Designing a minibinder for a Vibrio DUF1874 domain-containing protein

Target sequence: MLEHIMAVFLLNSPVLTTFGRYHYTGPLTVPEVKNKLNHGFVSAIGHESAAKFLTQLTGISIPYQRIAIEMAIGDEAVVFDLKTRLPQEDMMSLRLENVSFQFGLLVREDDGE

Starting minibinder: GKRRKRAYIIVKDGDNYRLIENVLDLDTNIIKVSKVDEIFKTKEDAKAFARENLGYVADDQYSPDAWHEDQ

Backbone model:
Amino acid sequence: MLEHIMAVFLLNSPVLTTFGRYHYTGPLTVPEVKNKLNHGFVSAIGHESAAKFLTQLTGISIPYQRIAIEMAIGDEAVVFDLKTRLPQEDMMSLRLENVSFQFGLLVREDDGE
Amino acid sequence: GKRRKRAYIIVKDGDNYRLIENVLDLDTNIIKVSKVDEIFKTKEDAKAFARENLGYVADDQYSPDAWHEDQ
């Protein structure tokens, strides 16, 4: 039996495509985000401007990647939760002075409980 | 009843498109993810359906403005 090592993901939305139950909490502070990401993570930040913004904000190299993710039970995700309602085209030009955001923490829950 | 927010996202399903529903329960902070039964030929049909029947839909899972309060 393979042991699953808990994974940490970084998402630009708490909207998920994999069926299941997830616990969504927060907000996280920037230091808390850095602590979650410092030991390795998988980026699913789907916009280059968001990846650049997050790299600047956290000091952690955050790549732009449009990848499908699957969270196993117990996996965690830091969610970049943009609070300003923007048309999709405005995501291409994110700047620090023009956005309101929070970080959330998403945990994949046991499906039967 | 309960306080809830909903988000709908378009995903490709073979040659068609489908809507995925995320329901956030604000009392428990649990998100449940499931599918909408309807299948669509184009993204535009899925968007029109969502706007007319569900309120709002994100183009994909990378959209930052997906969540809306339950009616």
């Amino acid at each position: 039996m393979l042991e699953h090592i808990m994974a940490v993901f970084l998402l630009n939305s708490p909207v998920l495509t994999t069926f299941g139950r997830y616990h969504y909490t927060g907000p996280l502070t920037v230091p808390e985000v850095k602590n979650k990401l410092n030991h390795g993570f998988v980026s699913a930040i789907g916009h280059e401007s968001a990846a650049k913004f997050l790299t600047q904000l956290t000091g952690i190299s955050i790549p732009y990647q449009r990848i499908a993710i699957e969270m196993a039970i117990g996996d965690e995700a830091v969610v970049f939760d943009l609070k300003t309602r923007l048309p999709q085209e405005d995501m291409m030009s994110l700047r620090l002075e023009n956005v309101s955001f929070q970080f959330g923490l998403l945990v994949r829950e046991d499906d039967g409980e | 009843g309960k306080r809830r927010k909903r988000a709908y996202i378009i995903v490709k399903d073979g040659d068609n498109y489908r809507l995925i529903e995320n329901v956030l329960d604000l009392d428990t902070n649990i998100i449940k993810v499931s599918k909408v039964d309807e299948i669509f030929k184009t993204k535009e049909d899925a968007k029109a359906f969502a706007r007319e029947n569900l309120g709002y839909v994100a183009d994909d899972q990378y959209s930052p403005d997906a969540w809306h309060e339950d009616q």

All structures and effects described here come from computer predictions and may not reflect real binding.

Does V33E+Y62M sacrifice binding strength? Yes, predicted strength falls sharply from that of the starting design, which is our template until a mutant surpasses it. Binder V33 sits on strand 3, packing against target L16, T17, T18, F19 and Y22, while binder Y62 reaches from a loop to target G46, H47 and R66. The mutant has no reliable pose. A charge in the largely hydrophobic pocket around V33 could be costly, but either mutation may be responsible.

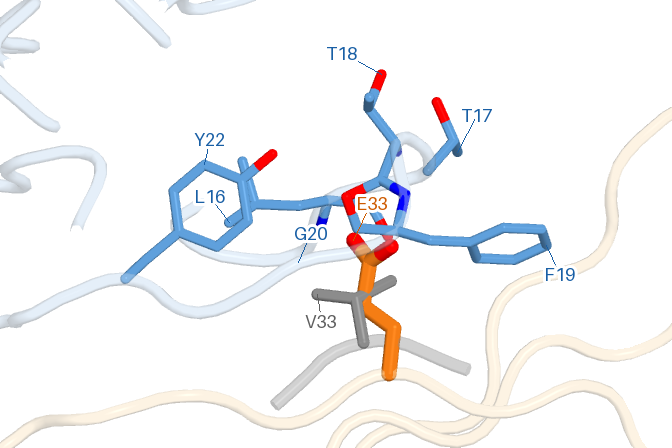
V33E, with the mutant laid onto the template's pose near target L16, F19 and Y22; in close-ups the old side chain is gray, the new one orange and target residues blue. These views use one predicted model apiece and draw its polar contacts as dashes; some don't hold up in repeat predictions, and the text doesn't count them.

What's the likely effect of V33Y? Likely a large loss in binding. The template's valine fits among target L16, F19 and Y22 while its backbone hydrogen-bonds to target G20. With tyrosine, no dependable complex emerges, suggesting that the pocket has too little room for an aromatic ring.

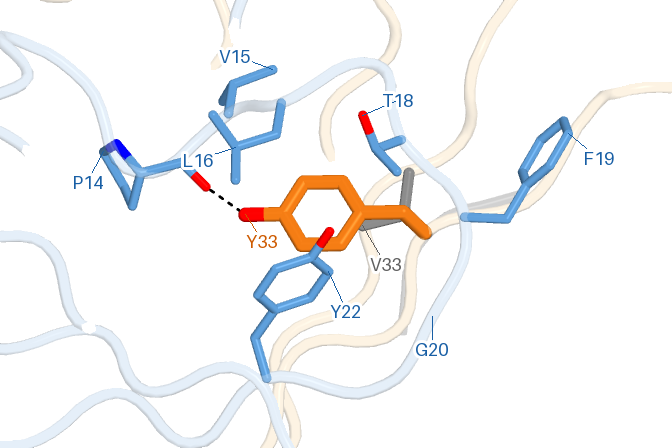
V33Y beside target V15, L16, F19 and Y22.

Should I prioritize V33Q when choosing which binders to make? No, predicted binding falls. Glutamine is uncharged and slimmer than tyrosine, yet its mutant also lacks a trustworthy pose. All the replacements so far are longer and more polar than valine, so this site probably wants a compact hydrophobic group.

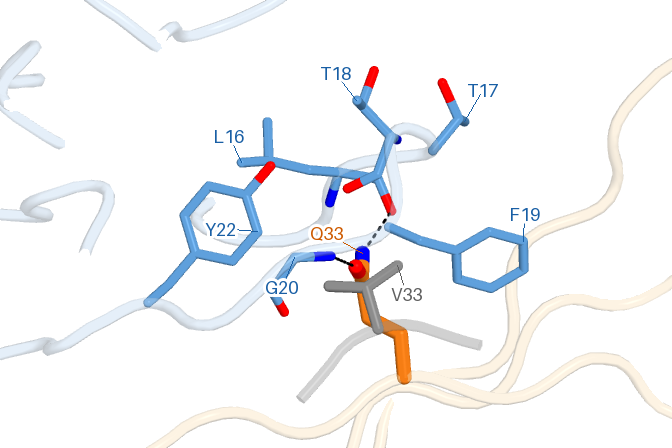
V33Q among target L16, T18, F19 and Y22.

Does Y62F cost binding strength? No, predicted strength improves, and this mutant becomes the template. Removing the hydroxyl from this binder loop residue gives up a hydrogen bond to the backbone of target I67. The ring still lies against target G46 and R66 and now packs on I67 in place of H47, while its backbone bonds to target N12 and H47 persist. Nonpolar packing seems to serve better here than the hydroxyl does.

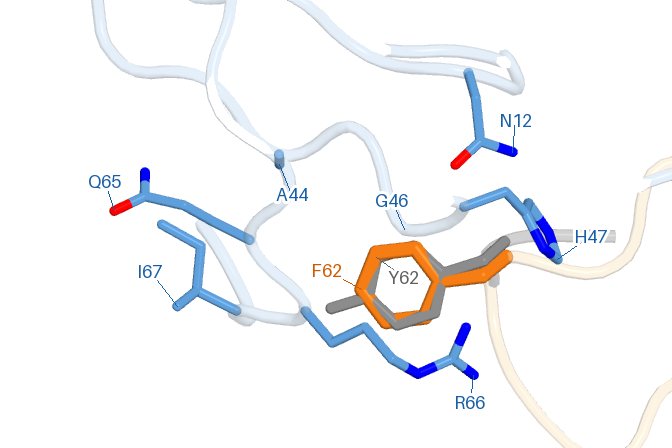
Y62F near target G46, H47, R66 and I67.

What should we expect from N22L+S34L? Probably much weaker binding. Binder N22, on strand 2, rests against target V15 and hydrogen-bonds to the backbone of target L16, whereas binder S34, on strand 3, only grazes target F19. The mutant cannot be placed with confidence. Leucine's side chain cannot make that hydrogen bond, a plausible cause, although the mutations are not separated.

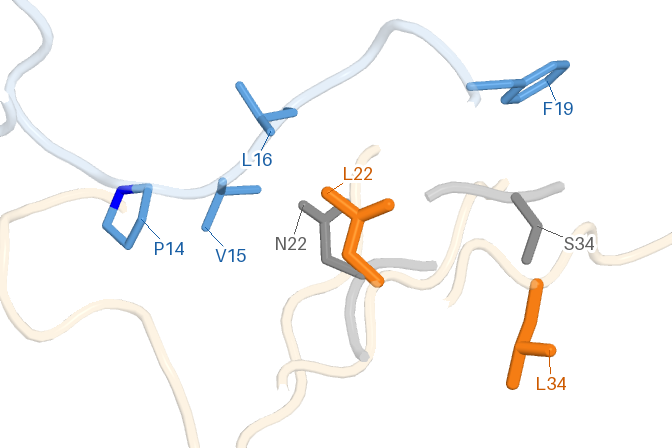
N22L+S34L, laid onto the template's pose, with target V15, L16 and F19.

Is V33Y worth prioritizing now that the template carries F62? No, predicted binding again drops steeply. The valine's packing with target L16, F19 and Y22 gives way to an uncertain pose, so the improved loop apparently cannot compensate for a bulky residue on strand 3.

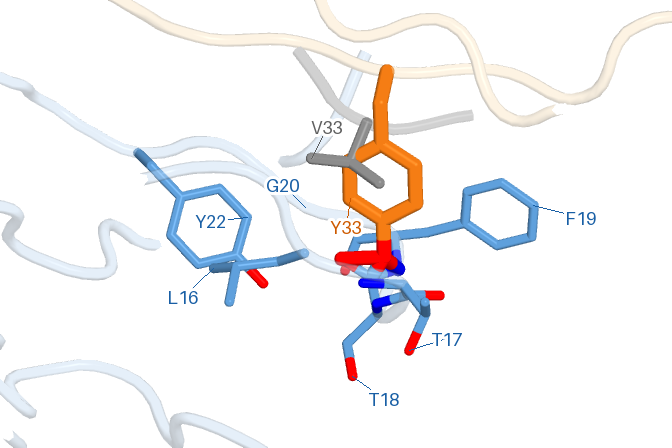
V33Y with target L16, F19, G20 and Y22.

Does N29I give up binding strength? Yes, the mutant is expected to bind more weakly. Binder N29, on strand 3, pairs backbone to backbone with target Y24. Isoleucine keeps that hydrogen bond and adds packing against Y24, so the contacts do not explain the loss. Extra hydrophobic contact is no guarantee of a better design.

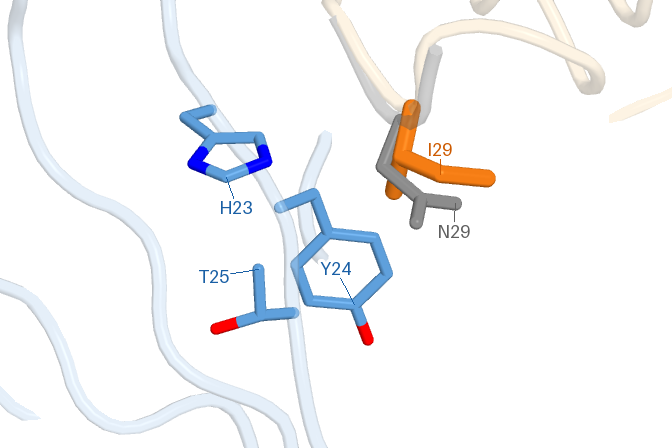
N29I beside target H23, Y24 and T25.

What is Y56H likely to do? It is predicted to bring a large gain in binding, and it joins the template. Neither tyrosine nor histidine at this binder loop position touches the target consistently. Elsewhere, binder I9 loses its contact with target T17, and binder F62 loses its backbone bond to target N12. These changes do not account for the gain, which may arise indirectly through the shape of the loop.

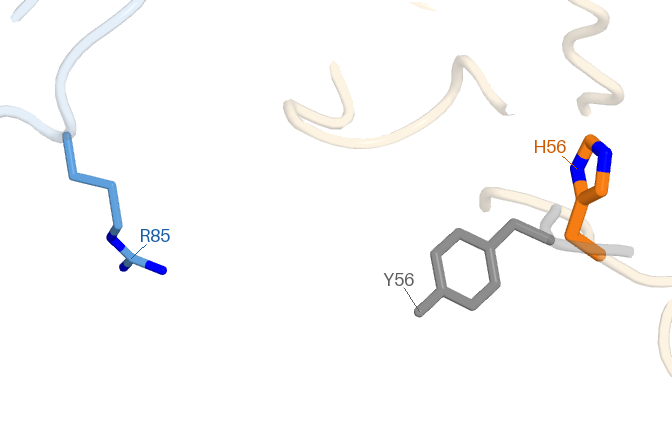
Y56H shown with target R85.

Should K32R+F62L be a priority? No, predicted binding declines. On binder strand 3, K32 only brushes target G20, but arginine brings its positive charge close to target R21. In the binder loop, leucine packs on target N12 and H47, abandoning the phenylalanine's contacts with target G46, R66 and I67. Binder Q61 gains hydrogen bonds, but the salt bridge from binder D60 to target R66 disappears. Charge repulsion, loss of the ring, or both could be at work.

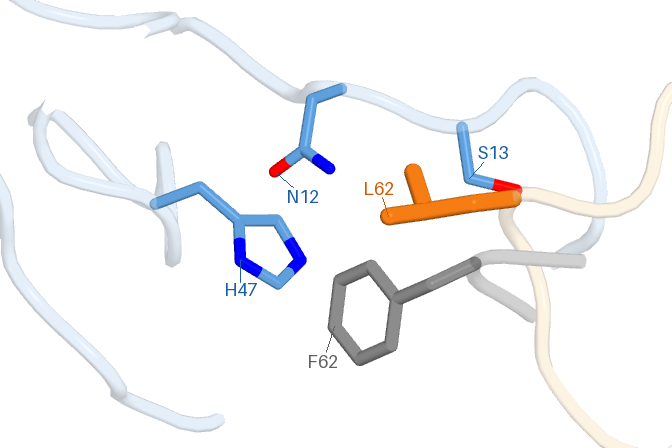
F62L near target N12, S13 and H47, with the old binder laid onto the new pose.

Does N29Q sacrifice any strength? No, predicted strength is about the same, and the template keeps N29. Glutamine preserves the backbone hydrogen bond with target Y24. Given the isoleucine result, this position may prefer a polar side chain while tolerating a little extra length.

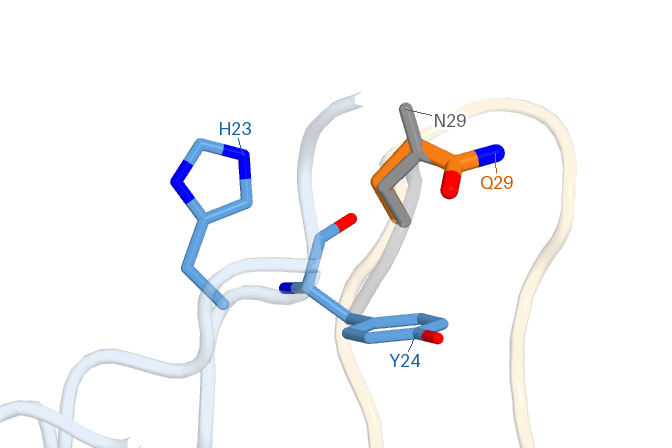
N29Q next to target H23 and Y24.

What's the likely result of N22F? Likely a severe loss in binding, with no reliable pose. This time binder N22 changes alone, showing that the position matters in its own right. Phenylalanine cannot reproduce the amide's hydrogen bond to the backbone of target L16, and its ring may also crowd target V15.

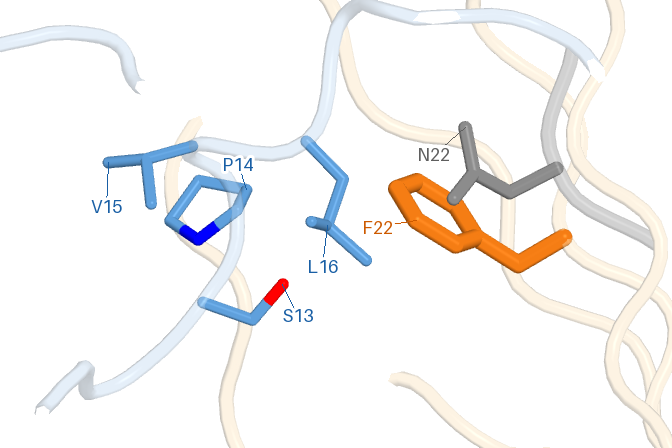
N22F near target P14, V15 and L16.

Should I put N22I+S34W high on my list? No, predicted binding is far weaker, and the pose is again uncertain. Tryptophan adds bulk where the binder's serine hardly reaches target F19, and its own effect is unknown. Isoleucine, like leucine and phenylalanine at binder position 22, cannot hydrogen-bond to target L16 through its side chain, which supports the idea that this bond is important.

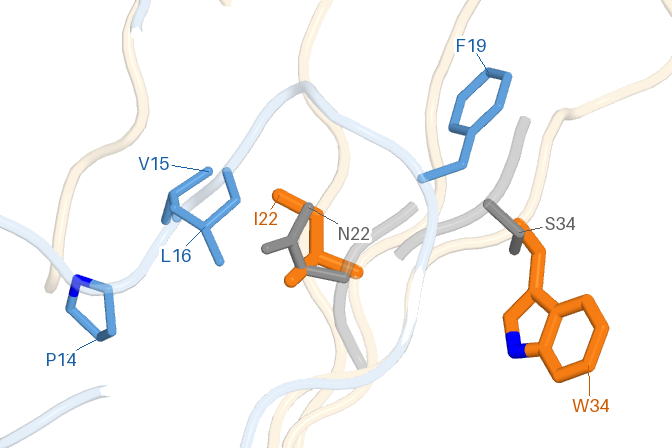
N22I+S34W, laid onto the template's pose, beside target V15, L16 and F19.

Does V11Q+I31F weaken binding? Yes, by a wide margin in the prediction. On binder strand 1, glutamine skims target T17 just as valine does. On strand 3, phenylalanine retains the backbone bond to target Y22 but trades isoleucine's packing on target Y24 for target L16, Y22 and L106. Binder I30 loses target H23, and the bridge from binder D60 to target R66 breaks. The larger ring may disturb how the strand sits, though V11Q could contribute.

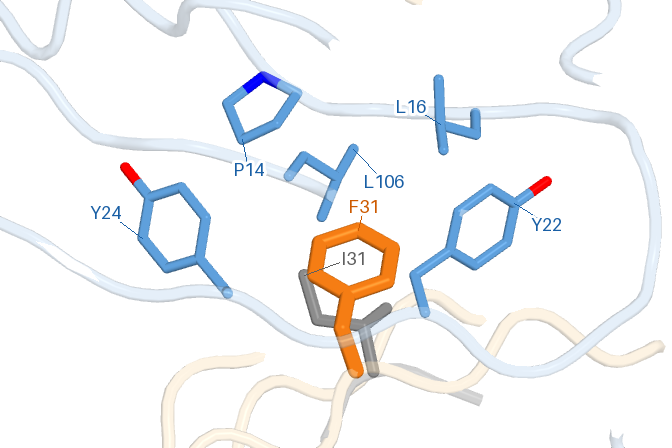
I31F among target L16, Y22, Y24 and L106.

What would A7F+V11L probably do? It would probably reduce binding greatly. Both positions lie on binder strand 1. Phenylalanine packs on target V15 as alanine does, while leucine loses valine's faint contact with target T17. The pose shifts, and binder F62 loses its hold on target G46 and H47. Added bulk on this strand may push the binder out of place, but neither mutation can be singled out.

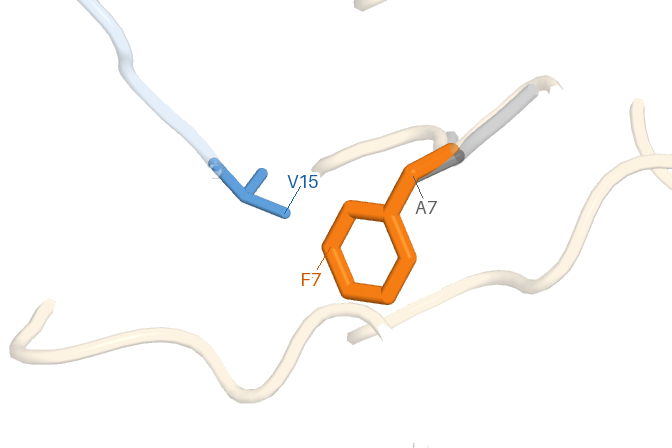
A7F against target V15.

Does I9N deserve priority? No, predicted binding falls a long way. Binder I9, on strand 1, covers the hydrophobic side chain of target V15, whereas asparagine contacts target T17 instead. Binder D60, Q61 and F62 also lose contacts with target R66, V15 and G46, respectively. A nonpolar partner for V15 seems to help hold the wider interface together.

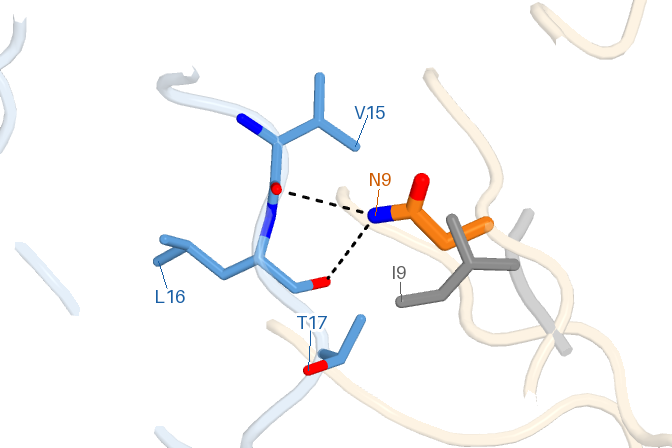
I9N with target V15, L16 and T17.

Is binding strength sacrificed with A7E? Yes, a great deal of it, according to the prediction. Glutamate still touches target V15, but the pose moves and binder D60, Q61 and F62 lose the same contacts as with I9N. Charge beside a hydrophobic residue may be costly. Since the A7F-containing mutant also shifts, limited space is another reasonable explanation.

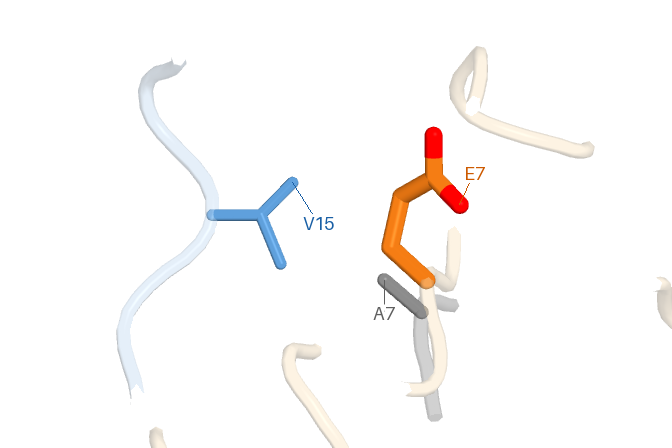
A7E beside target V15.

What's the likely effect of K32T+K35P? Likely a gain in binding, and both mutations on binder strand 3 enter the template. Threonine lightly touches target G20 and R21, proline keeps lysine's packing on target F19, and binder I20 gains contact with target T17. Removing positive charge near target R21 may help, consistent with the K32R-containing mutant, and proline may stiffen the backbone. Neither mutation is tested alone, so the credit belongs to the pair.

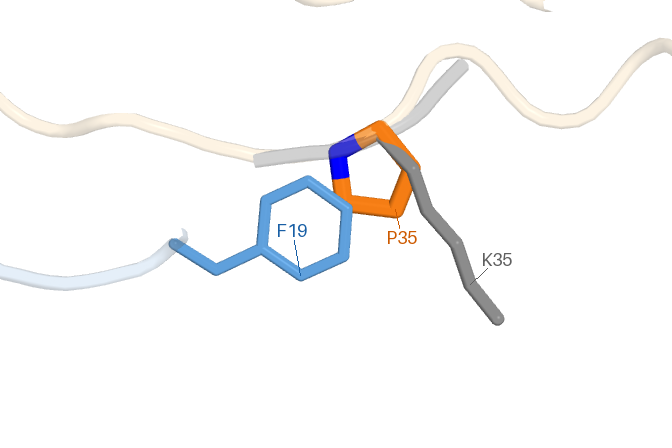
K35P against target F19.

Should I favor N29M+Q61W for production? No, predicted binding is much lower. At binder position 29, methionine keeps the backbone bond to target Y24 and adds packing there, as isoleucine does. In the binder loop, tryptophan exchanges glutamine's contact with target V15 for packing and a backbone bond with target S13. Its binder neighbors suffer: D60 loses target R66, and F62 loses target G46 and H47. The large ring may displace the loop, though methionine could share the blame.

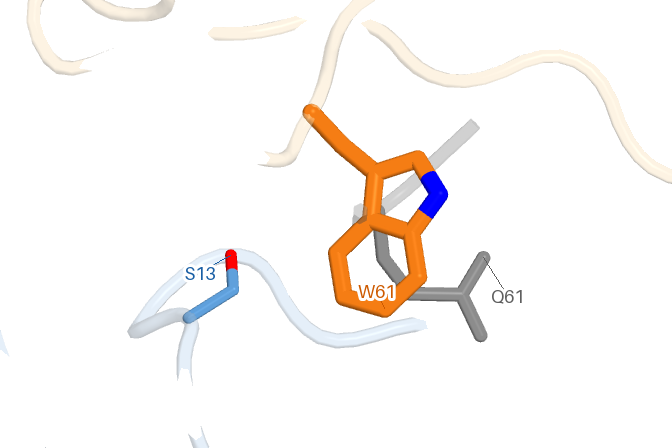
Q61W near target S13, with the old binder laid onto the new pose.

The best design carries K32T+K35P+Y56H+Y62F. It has a confidently modelled interface and is predicted to bind far better than the starting design.

Final minibinder: GKRRKRAYIIVKDGDNYRLIENVLDLDTNIITVSPVDEIFKTKEDAKAFARENLGHVADDQFSPDAWHEDQ

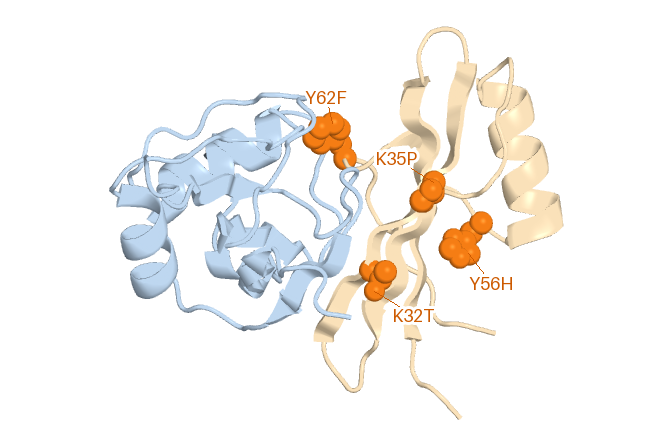
The whole final complex, with the target pale blue, the binder pale orange and side chains that differ from the start as orange spheres.

For this target, the predictions favor a binder strand that pairs with the backbone of target G20, Y22 and Y24. Along that strand, they favor compact, hydrophobic V33 against target L16, F19 and Y22, I31 against target Y24, and a polar amide at position 29. The binder's T32 and P35 are favored as a pair. Around target V15, the preferred binder residues are small A7, hydrophobic I9, and N22, whose amide bonds to the backbone of target L16.

On the other side of the interface, the predictions favor binder F62 against target G46, R66 and I67, with acidic binder D60 and D65 meeting target R66 and R85. Binder H56 is strongly favored despite making no steady contact. They argue against long or polar side chains at binder position 33, hydrophobic replacements at 22 or 29, a polar residue at 9, and bulk or charge at 7. More tentatively, they discourage positive charge near target R21 and large rings at binder positions 31 and 61. New contacts are a poor trade when binder D60 and F62 lose their grip on the target.